Interviewer: Which surface of the target does the binder cover?

Designer: A mostly helical face of a four helix bundle protein from Bacillota, taking in its N-terminal tip, a mid-chain turn and its C-terminal helix. All structures and outcomes here are computed predictions, not assay measurements.

Interviewer: The target sequence is: MSSPLGDKSKAFALEIIKICNEVKRSKRESVLTNQLIRSGTSIGANIREAFYGHSRADFVAKLQIALKECAESEYWLELLIESEYYNDSAILEQCVEMKKLLISSINTAKKNMK

The starting 66-residue minibinder is: MSEEIKEMAEKLIKFFDDQVENYKKEGVSEKSIQELKDFGNGVIDYVINSPDDEEGVEKIRKIFID

Predicted starting complex, target first:
């Protein structure tokens, strides 16, 4: 069973890998891009773990980790764009949408935990 | 359909209706809202149509109901 969070986070991770490899090649930059690859791919990994957990509390905990990684990815993307290593904000908009999905999903799960 | 499955389906409807409301509050795109509705309907249909998959149904219960 494929979830919108799982699908969107995987698509985001693949795009992040593509962007980071291009920036490494064209700009010879690897410090920010290494950070972004780690955090950007961790979002989907934690979402997948949330759906394989054994309780709603575990589900929420894993989504909270994913949210932290999403916020970190947002920051690295802001730095890459503002430093002019990368110049297309479409990926940042995708990251922000992911953040909204995670926040709302966590809030729904917490509200119904009792 | 058993009463247990009917109750479970009703609780899942409530959960996903609440999630749609929270998506709207966060300003999530209309496309993402529709994808959530489709996913929620799929989960509900699965429980209704596969009640003898005890592991799958219990997993859904633990995540979305309990």
């Amino acid at each position: 069973m494929s979830s919108p969070l799982g699908d969107k986070s995987k698509a985001f991770a693949l795009e992040i890998i593509k962007i980071c490899n291009e920036v490494k090649r064209s700009k010879r930059e690897s410090v920010l891009t290494n950070q972004l690859i780690r955090s950007g791919t961790s979002i989907g990994a934690n979402i997948r773990e949330a759906f394989y957990g054994h309780s709603r509390a575990d589900f929420v905990a894993k989504l909270q980790i994913a949210l932290k990684e999403c916020a970190e990815s947002e920051y690295w993307l802001e730095l890459l764009i503002e430093s002019e290593y990368y110049n297309d904000s479409a990926i940042l908009e995708q990251c922000v949408e992911m953040k909204k999905l995670l926040i709302s999903s966590i809030n729904t799960a917490k509200k119904n935990m009792k | 359909m058993s009463e247990e499955i009917k109750e479970m389906a009703e609780k899942l409807i409530k959960f996903f209706d609440d999630q749609v409301e929270n998506y709207k509050k966060e300003g999530v795109s209309e496309k993402s809202i529709q994808e959530l509705k489709d996913f929620g309907n799929g989960v509900i249909d699965y429980v209704i149509n596969s009640p003898d998959d005890e592991e799958g149904v219990e997993k859904i219960r633990k995540i979305f109901i309990d």

The binder's Phe39, in helix 2, lies against target Met1, Ser2, Ser3 and Pro4. Does F39E enhance binding?

Designer: No, it reduces predicted binding, and the variant has no reliable pose. A charge probably suits this patch less well than a large nonpolar group. Phe39 stays.

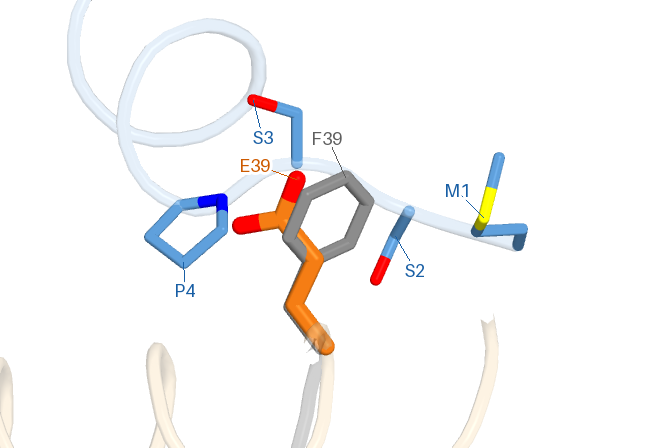
F39E beside target Met1 to Pro4, with the old side chain gray, the new one orange and target residues blue. Throughout, dashed lines are the polar contacts of just the one model drawn; some don't hold up in repeat predictions, and the text doesn't count them.

Interviewer: In binder helix 1, Phe15 rests on target Thr108. Should F15Y be avoided?

Designer: No, it greatly boosts predicted binding. Tyrosine keeps that contact and also reaches target Ala109 and Asn112. The wider contact may help in this setting, though the hydroxyl has no evident hydrogen bond. This becomes the best design so far, the basis for comparison.

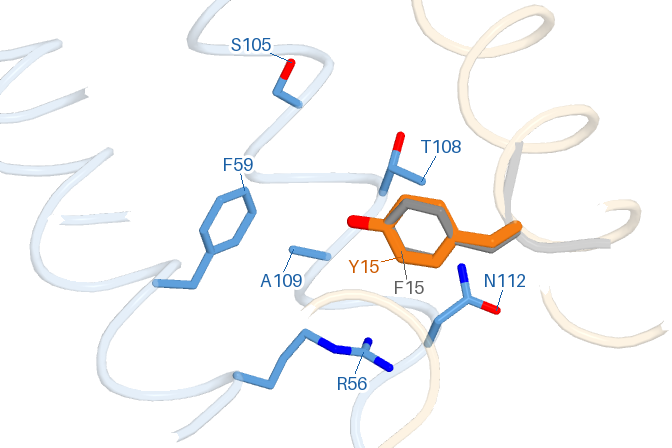
F15Y near target Thr108, Ala109 and Asn112.

Interviewer: Val28, in the loop after binder helix 1, nestles against target Lys100 and Leu101. Predict the outcome of V28E on complex formation.

Designer: It is predicted to be strongly disfavoured, with no dependable placement. Leucine and the hydrocarbon stem of lysine offer a greasy surface, which likely fits valine better than a carboxylate.

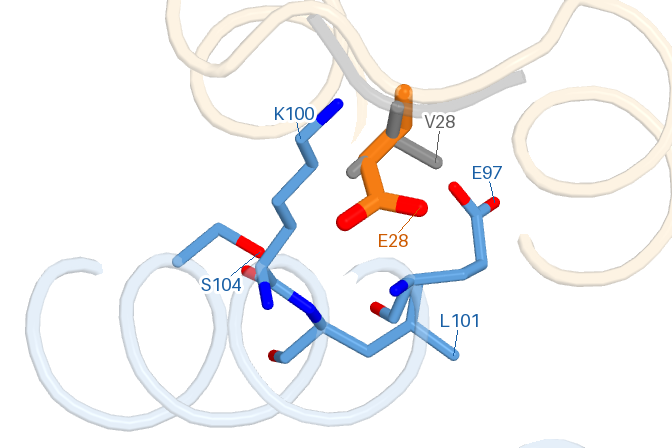
V28E, overlaid on the earlier pose, near target Lys100 and Leu101.

Interviewer: Leu36, in binder helix 2, only grazes target Pro4. What is the expected affinity change for L36F?

Designer: None to speak of. The ring also just brushes the proline. Elsewhere, binder Gln19 gains packing against target Ser105, while target Ser104 gains a backbone hydrogen bond with binder Asn22 and loses contact with binder Glu26. Leu36 stays.

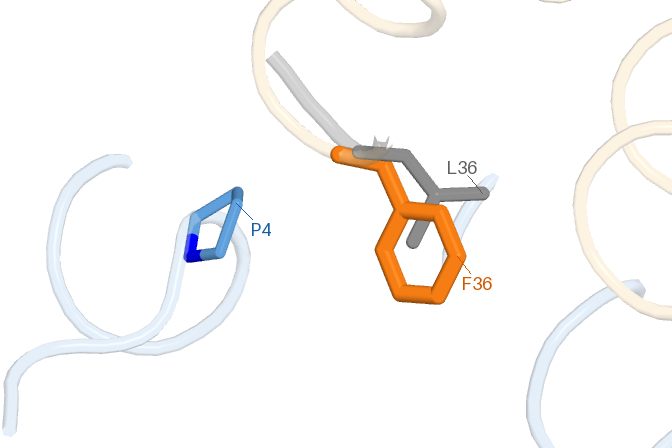
L36F beside target Pro4.

Interviewer: Phe64, in binder helix 3, hydrogen-bonds through its backbone to target Arg56. Does F64N enhance binding?

Designer: No, predicted binding falls sharply, and no convincing complex emerges. Asparagine has the same backbone, so that bond doesn't explain the loss. Perhaps the ring helps hold the binder's end in shape.

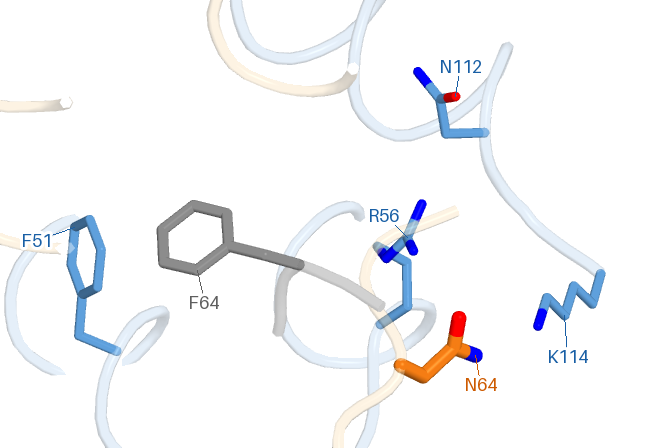
F64N, overlaid on the earlier pose, near target Phe51 and Arg56.

Interviewer: Back to binder Val28, against target Lys100 and Leu101. Should V28S be avoided?

Designer: Yes, predicted binding drops steeply and the pose is uncertain. Serine is uncharged, so the problem it shares with glutamate is probably lost nonpolar packing.

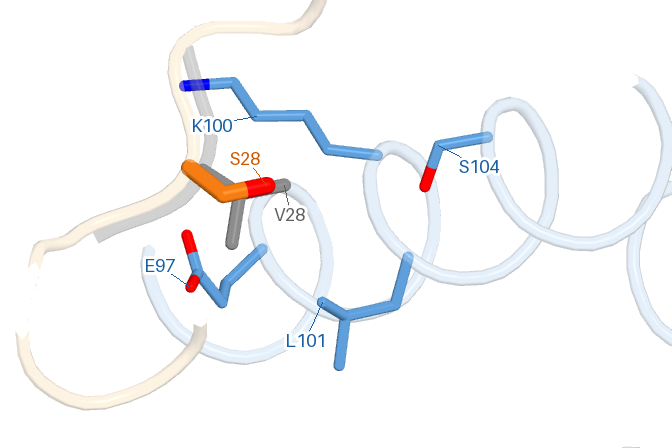
V28S, overlaid on the earlier pose, near target Lys100 and Leu101.

Interviewer: Binder Phe39 covers target Met1 through Pro4. Predict how F39A affects complex formation.

Designer: It is predicted to be strongly disfavoured, with no settled pose. A methyl group presumably leaves bare most of the surface that the ring covers.

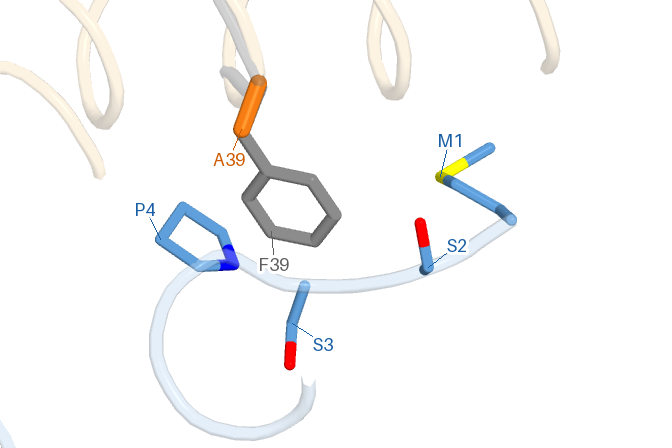
F39A, overlaid on the earlier pose, beside target Met1 to Pro4.

Interviewer: Ser32, early in binder helix 2, hydrogen-bonds to target Glu97. What affinity change is expected for S32H?

Designer: A large predicted decrease, and the binder cannot be placed reliably. The bulkier imidazole may crowd a spot where a small hydroxyl fits. Ser32 stays.

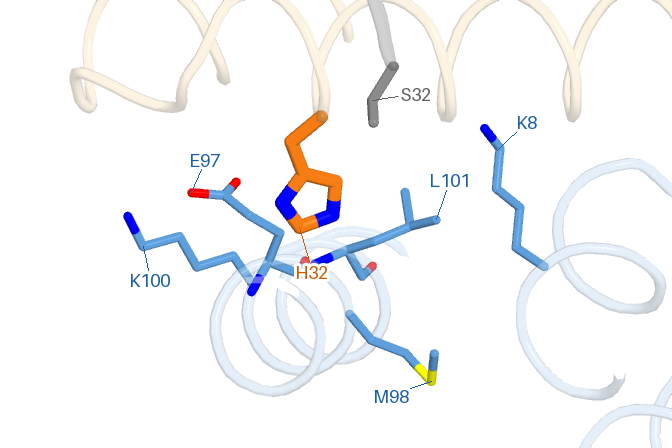
S32H near target Lys8, Glu97 and Leu101.

Interviewer: Take binder Phe39 again, on the target's N-terminal tip. Does F39V enhance binding?

Designer: No, it greatly reduces predicted binding, leaving no trustworthy pose. Being nonpolar is apparently not enough, and short, branched valine probably lacks the reach.

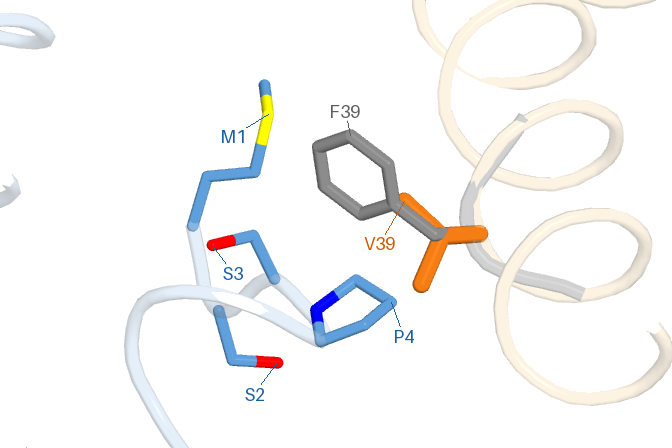
F39V beside target Met1 to Pro4.

Interviewer: Gly42, in binder helix 2, has only a glancing contact with target Met1. Should G42V be avoided?

Designer: Not necessarily; it's predicted to be neutral. Valine finds no consistent partner on the target, so its extra carbons seem to add nothing. Gly42 stays.

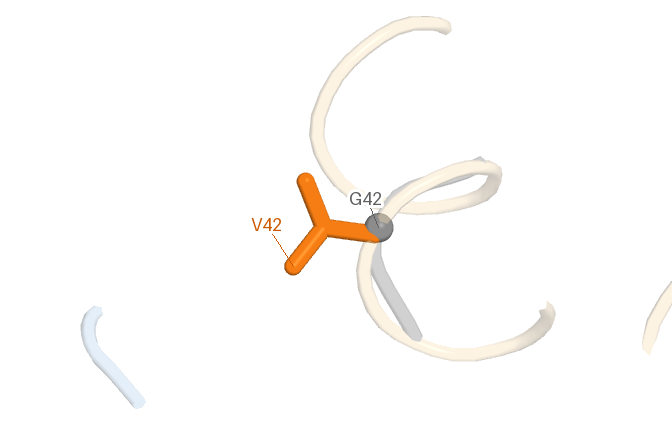
G42V, with no target residue close enough to draw.

Interviewer: Binder Val28 still sits on target Lys100 and Leu101. Predict the outcome of V28A.

Designer: Complex formation is predicted to be strongly disfavoured, and the arrangement is unresolved. Alanine adds no polarity, which suggests that valine's bulk matters as well.

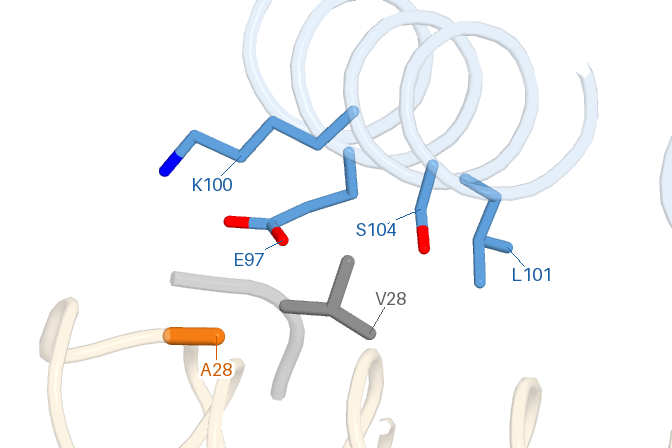
V28A near target Lys100 and Leu101.

Interviewer: Gln19, in binder helix 1, hydrogen-bonds to target Ser105 and leans on target Thr108. What is the expected affinity change for Q19L?

Designer: A large predicted increase. Leucine gives up the hydrogen bond but lies across target Ser104, Ser105 and Thr108. These small polar residues also offer carbon surface, and leucine probably covers it without the cost of stripping water from an amide. Binder Asn22 gains a backbone hydrogen bond to target Ser104, while binder Glu26 and Val43 lose touch with target Ser104 and Met1, respectively. Q19L joins F15Y in the best design so far.

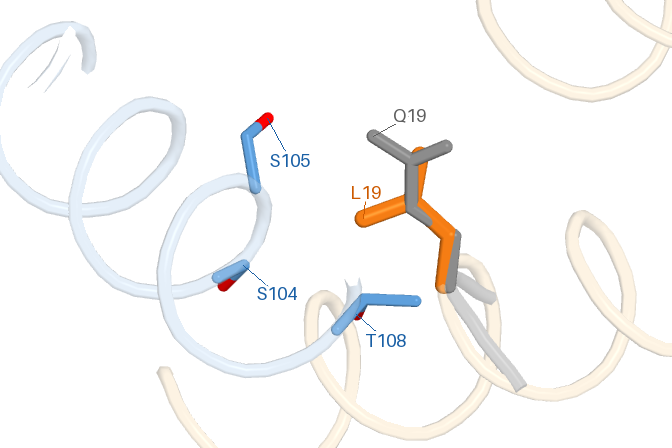
Q19L beside target Ser104, Ser105 and Thr108.

Interviewer: With binder Leu19 spanning target Ser104, Ser105 and Thr108, does L19T enhance binding?

Designer: No, it reduces predicted binding. Threonine touches and hydrogen-bonds to target Thr108 but loses the serines. Coverage again seems worth more here than a hydrogen bond, and Leu19 stays.

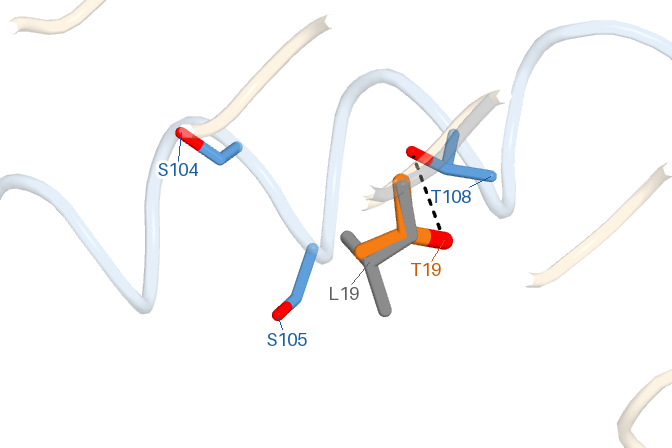
L19T beside target Ser104, Ser105 and Thr108.

Interviewer: Glu35, in binder helix 2, contacts target Pro4 and forms a salt bridge with target Lys8. Should E35N be avoided?

Designer: Yes, predicted binding drops. The shorter, neutral asparagine loses the salt bridge and scarcely reaches the proline. Those losses likely outweigh the renewed contact of binder Val43 with target Met1.

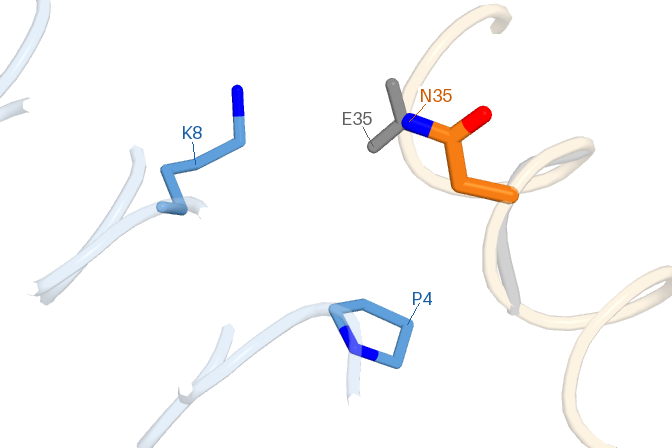
E35N beside target Pro4 and Lys8.

Interviewer: Tyr23, in binder helix 1, presses against target Leu101 and Ser104. Predict the outcome of Y23A on complex formation.

Designer: It is predicted to be favoured. Alanine only skims target Ser104, and binder Asn22 loses its backbone bond there. However, binder Ser32 and Leu36 now meet target Leu101, and Leu36 also settles on target Pro4. Removing the ring may let binder helix 2 sit closer. Y23A is carried forward in the best design so far.

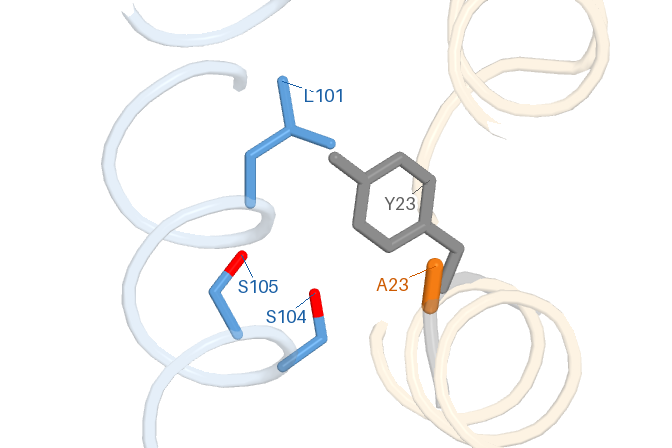
Y23A near target Leu101, Ser104 and Ser105.

Interviewer: Binder Tyr15 now touches target Thr108 and Ala109. What affinity change is expected for the reversal, Y15F?

Designer: Essentially none is predicted. Phenylalanine keeps those contacts, and binder Lys59 gains a hydrogen bond to the backbone of target Phe51. The hydroxyl seems dispensable here, so its earlier benefit may depend on the surrounding residues. Tyr15 stays.

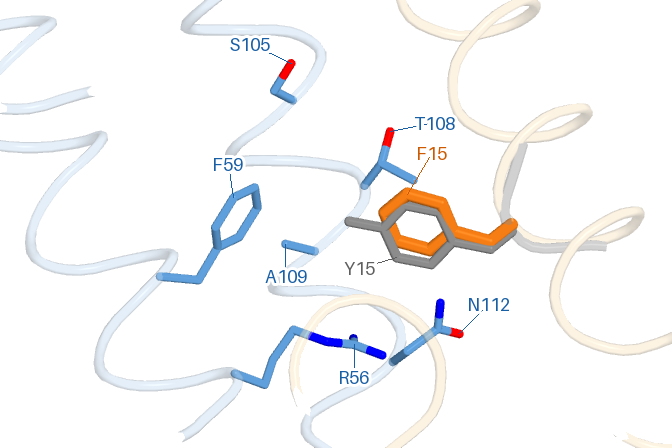
Y15F near target Thr108, Ala109 and Asn112.

Interviewer: Binder Phe39 still lies along target Met1 through Pro4. Does F39M enhance binding?

Designer: No, predicted binding is about the same. Methionine meets target Ser3, Pro4 and Phe51, while binder Phe64 picks up target Met1. A long, flexible nonpolar chain can apparently stand in for the ring. Phe39 is retained.

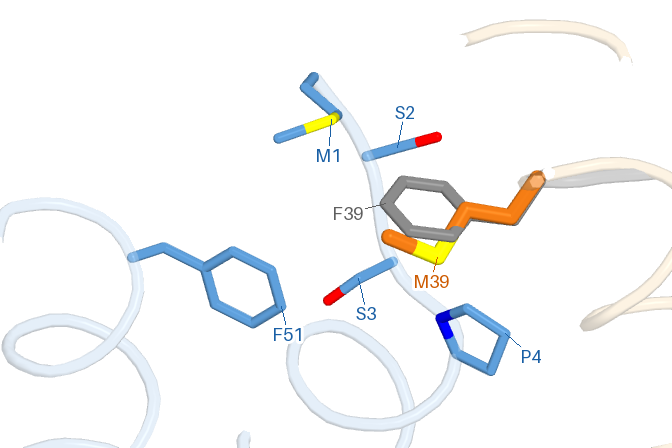
F39M near target Ser3, Pro4 and Phe51.

Interviewer: Glu26, at the end of binder helix 1, rests against target Ile103 and Ser104 in this design. Should E26V be avoided?

Designer: Not necessarily; the prediction is neutral. Valine touches target Lys100 instead, plausibly an even trade. Glu26 stays.

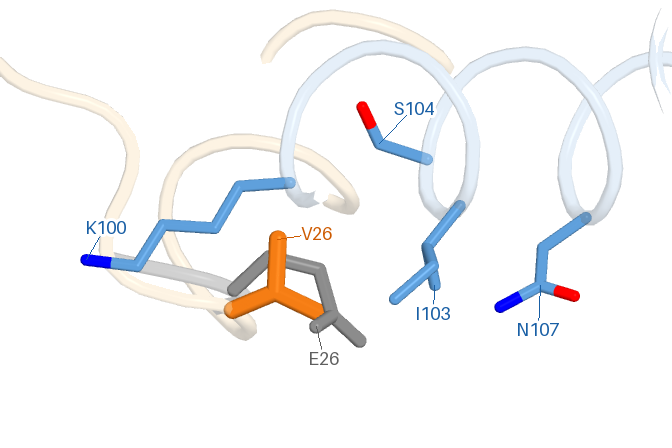
E26V near target Lys100, Ile103 and Ser104.

Interviewer: Ile65, in binder helix 3, makes a backbone hydrogen bond to target Arg56. Predict the outcome of I65V.

Designer: It is predicted to leave complex formation unaffected. Valine keeps the backbone bond, which presumably has no need of isoleucine's extra carbon. Ile65 stays.

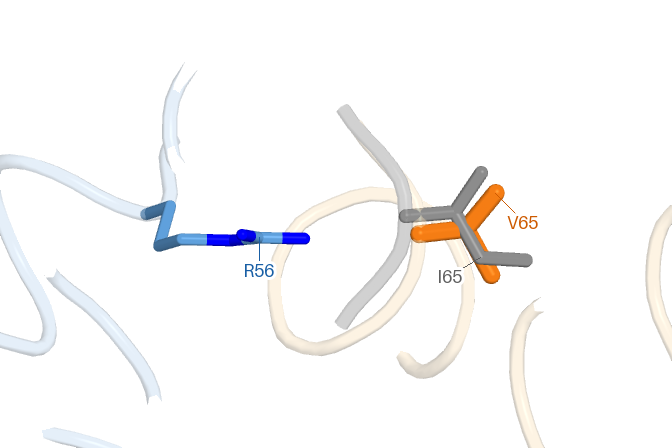
I65V beside target Arg56.

Interviewer: Which design is best overall?

Designer: The one carrying F15Y, Q19L and Y23A. Its predicted binding is far better than the starting design's, and its interface is modelled with confidence. Its sequence is: MSEEIKEMAEKLIKYFDDLVENAKKEGVSEKSIQELKDFGNGVIDYVINSPDDEEGVEKIRKIFID

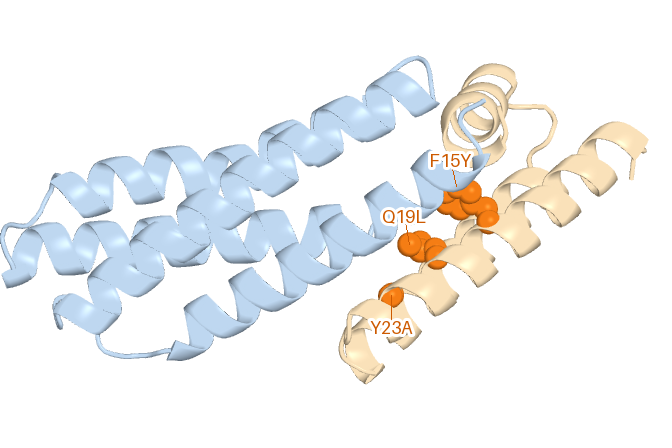
The whole final complex, with the target pale blue, the binder pale orange and the side chains changed by F15Y, Q19L and Y23A as orange spheres.

Interviewer: What does this target want from a binder?

Designer: Along the target's C-terminal helix, the predictions favour nonpolar packing of the right size: an aromatic ring at binder position 15, leucine at 19 and valine at 28. Alanine beats tyrosine at 23, apparently by making room. The target's N-terminal tip suits a long nonpolar side chain at binder position 39, either phenylalanine or methionine.

The favoured polar contacts are binder Ser32 with target Glu97, and binder Glu35 with target Lys8. The backbone of binder residues 62 to 65 holds target Arg56, and Phe64 is worth keeping there. The changes at binder positions 26, 36, 42 and 65 make little predicted difference.

The predictions argue against small or polar residues at binder position 28, short or acidic ones at 39, glutamine or threonine at 19, histidine at 32, and asparagine at 35 or 64.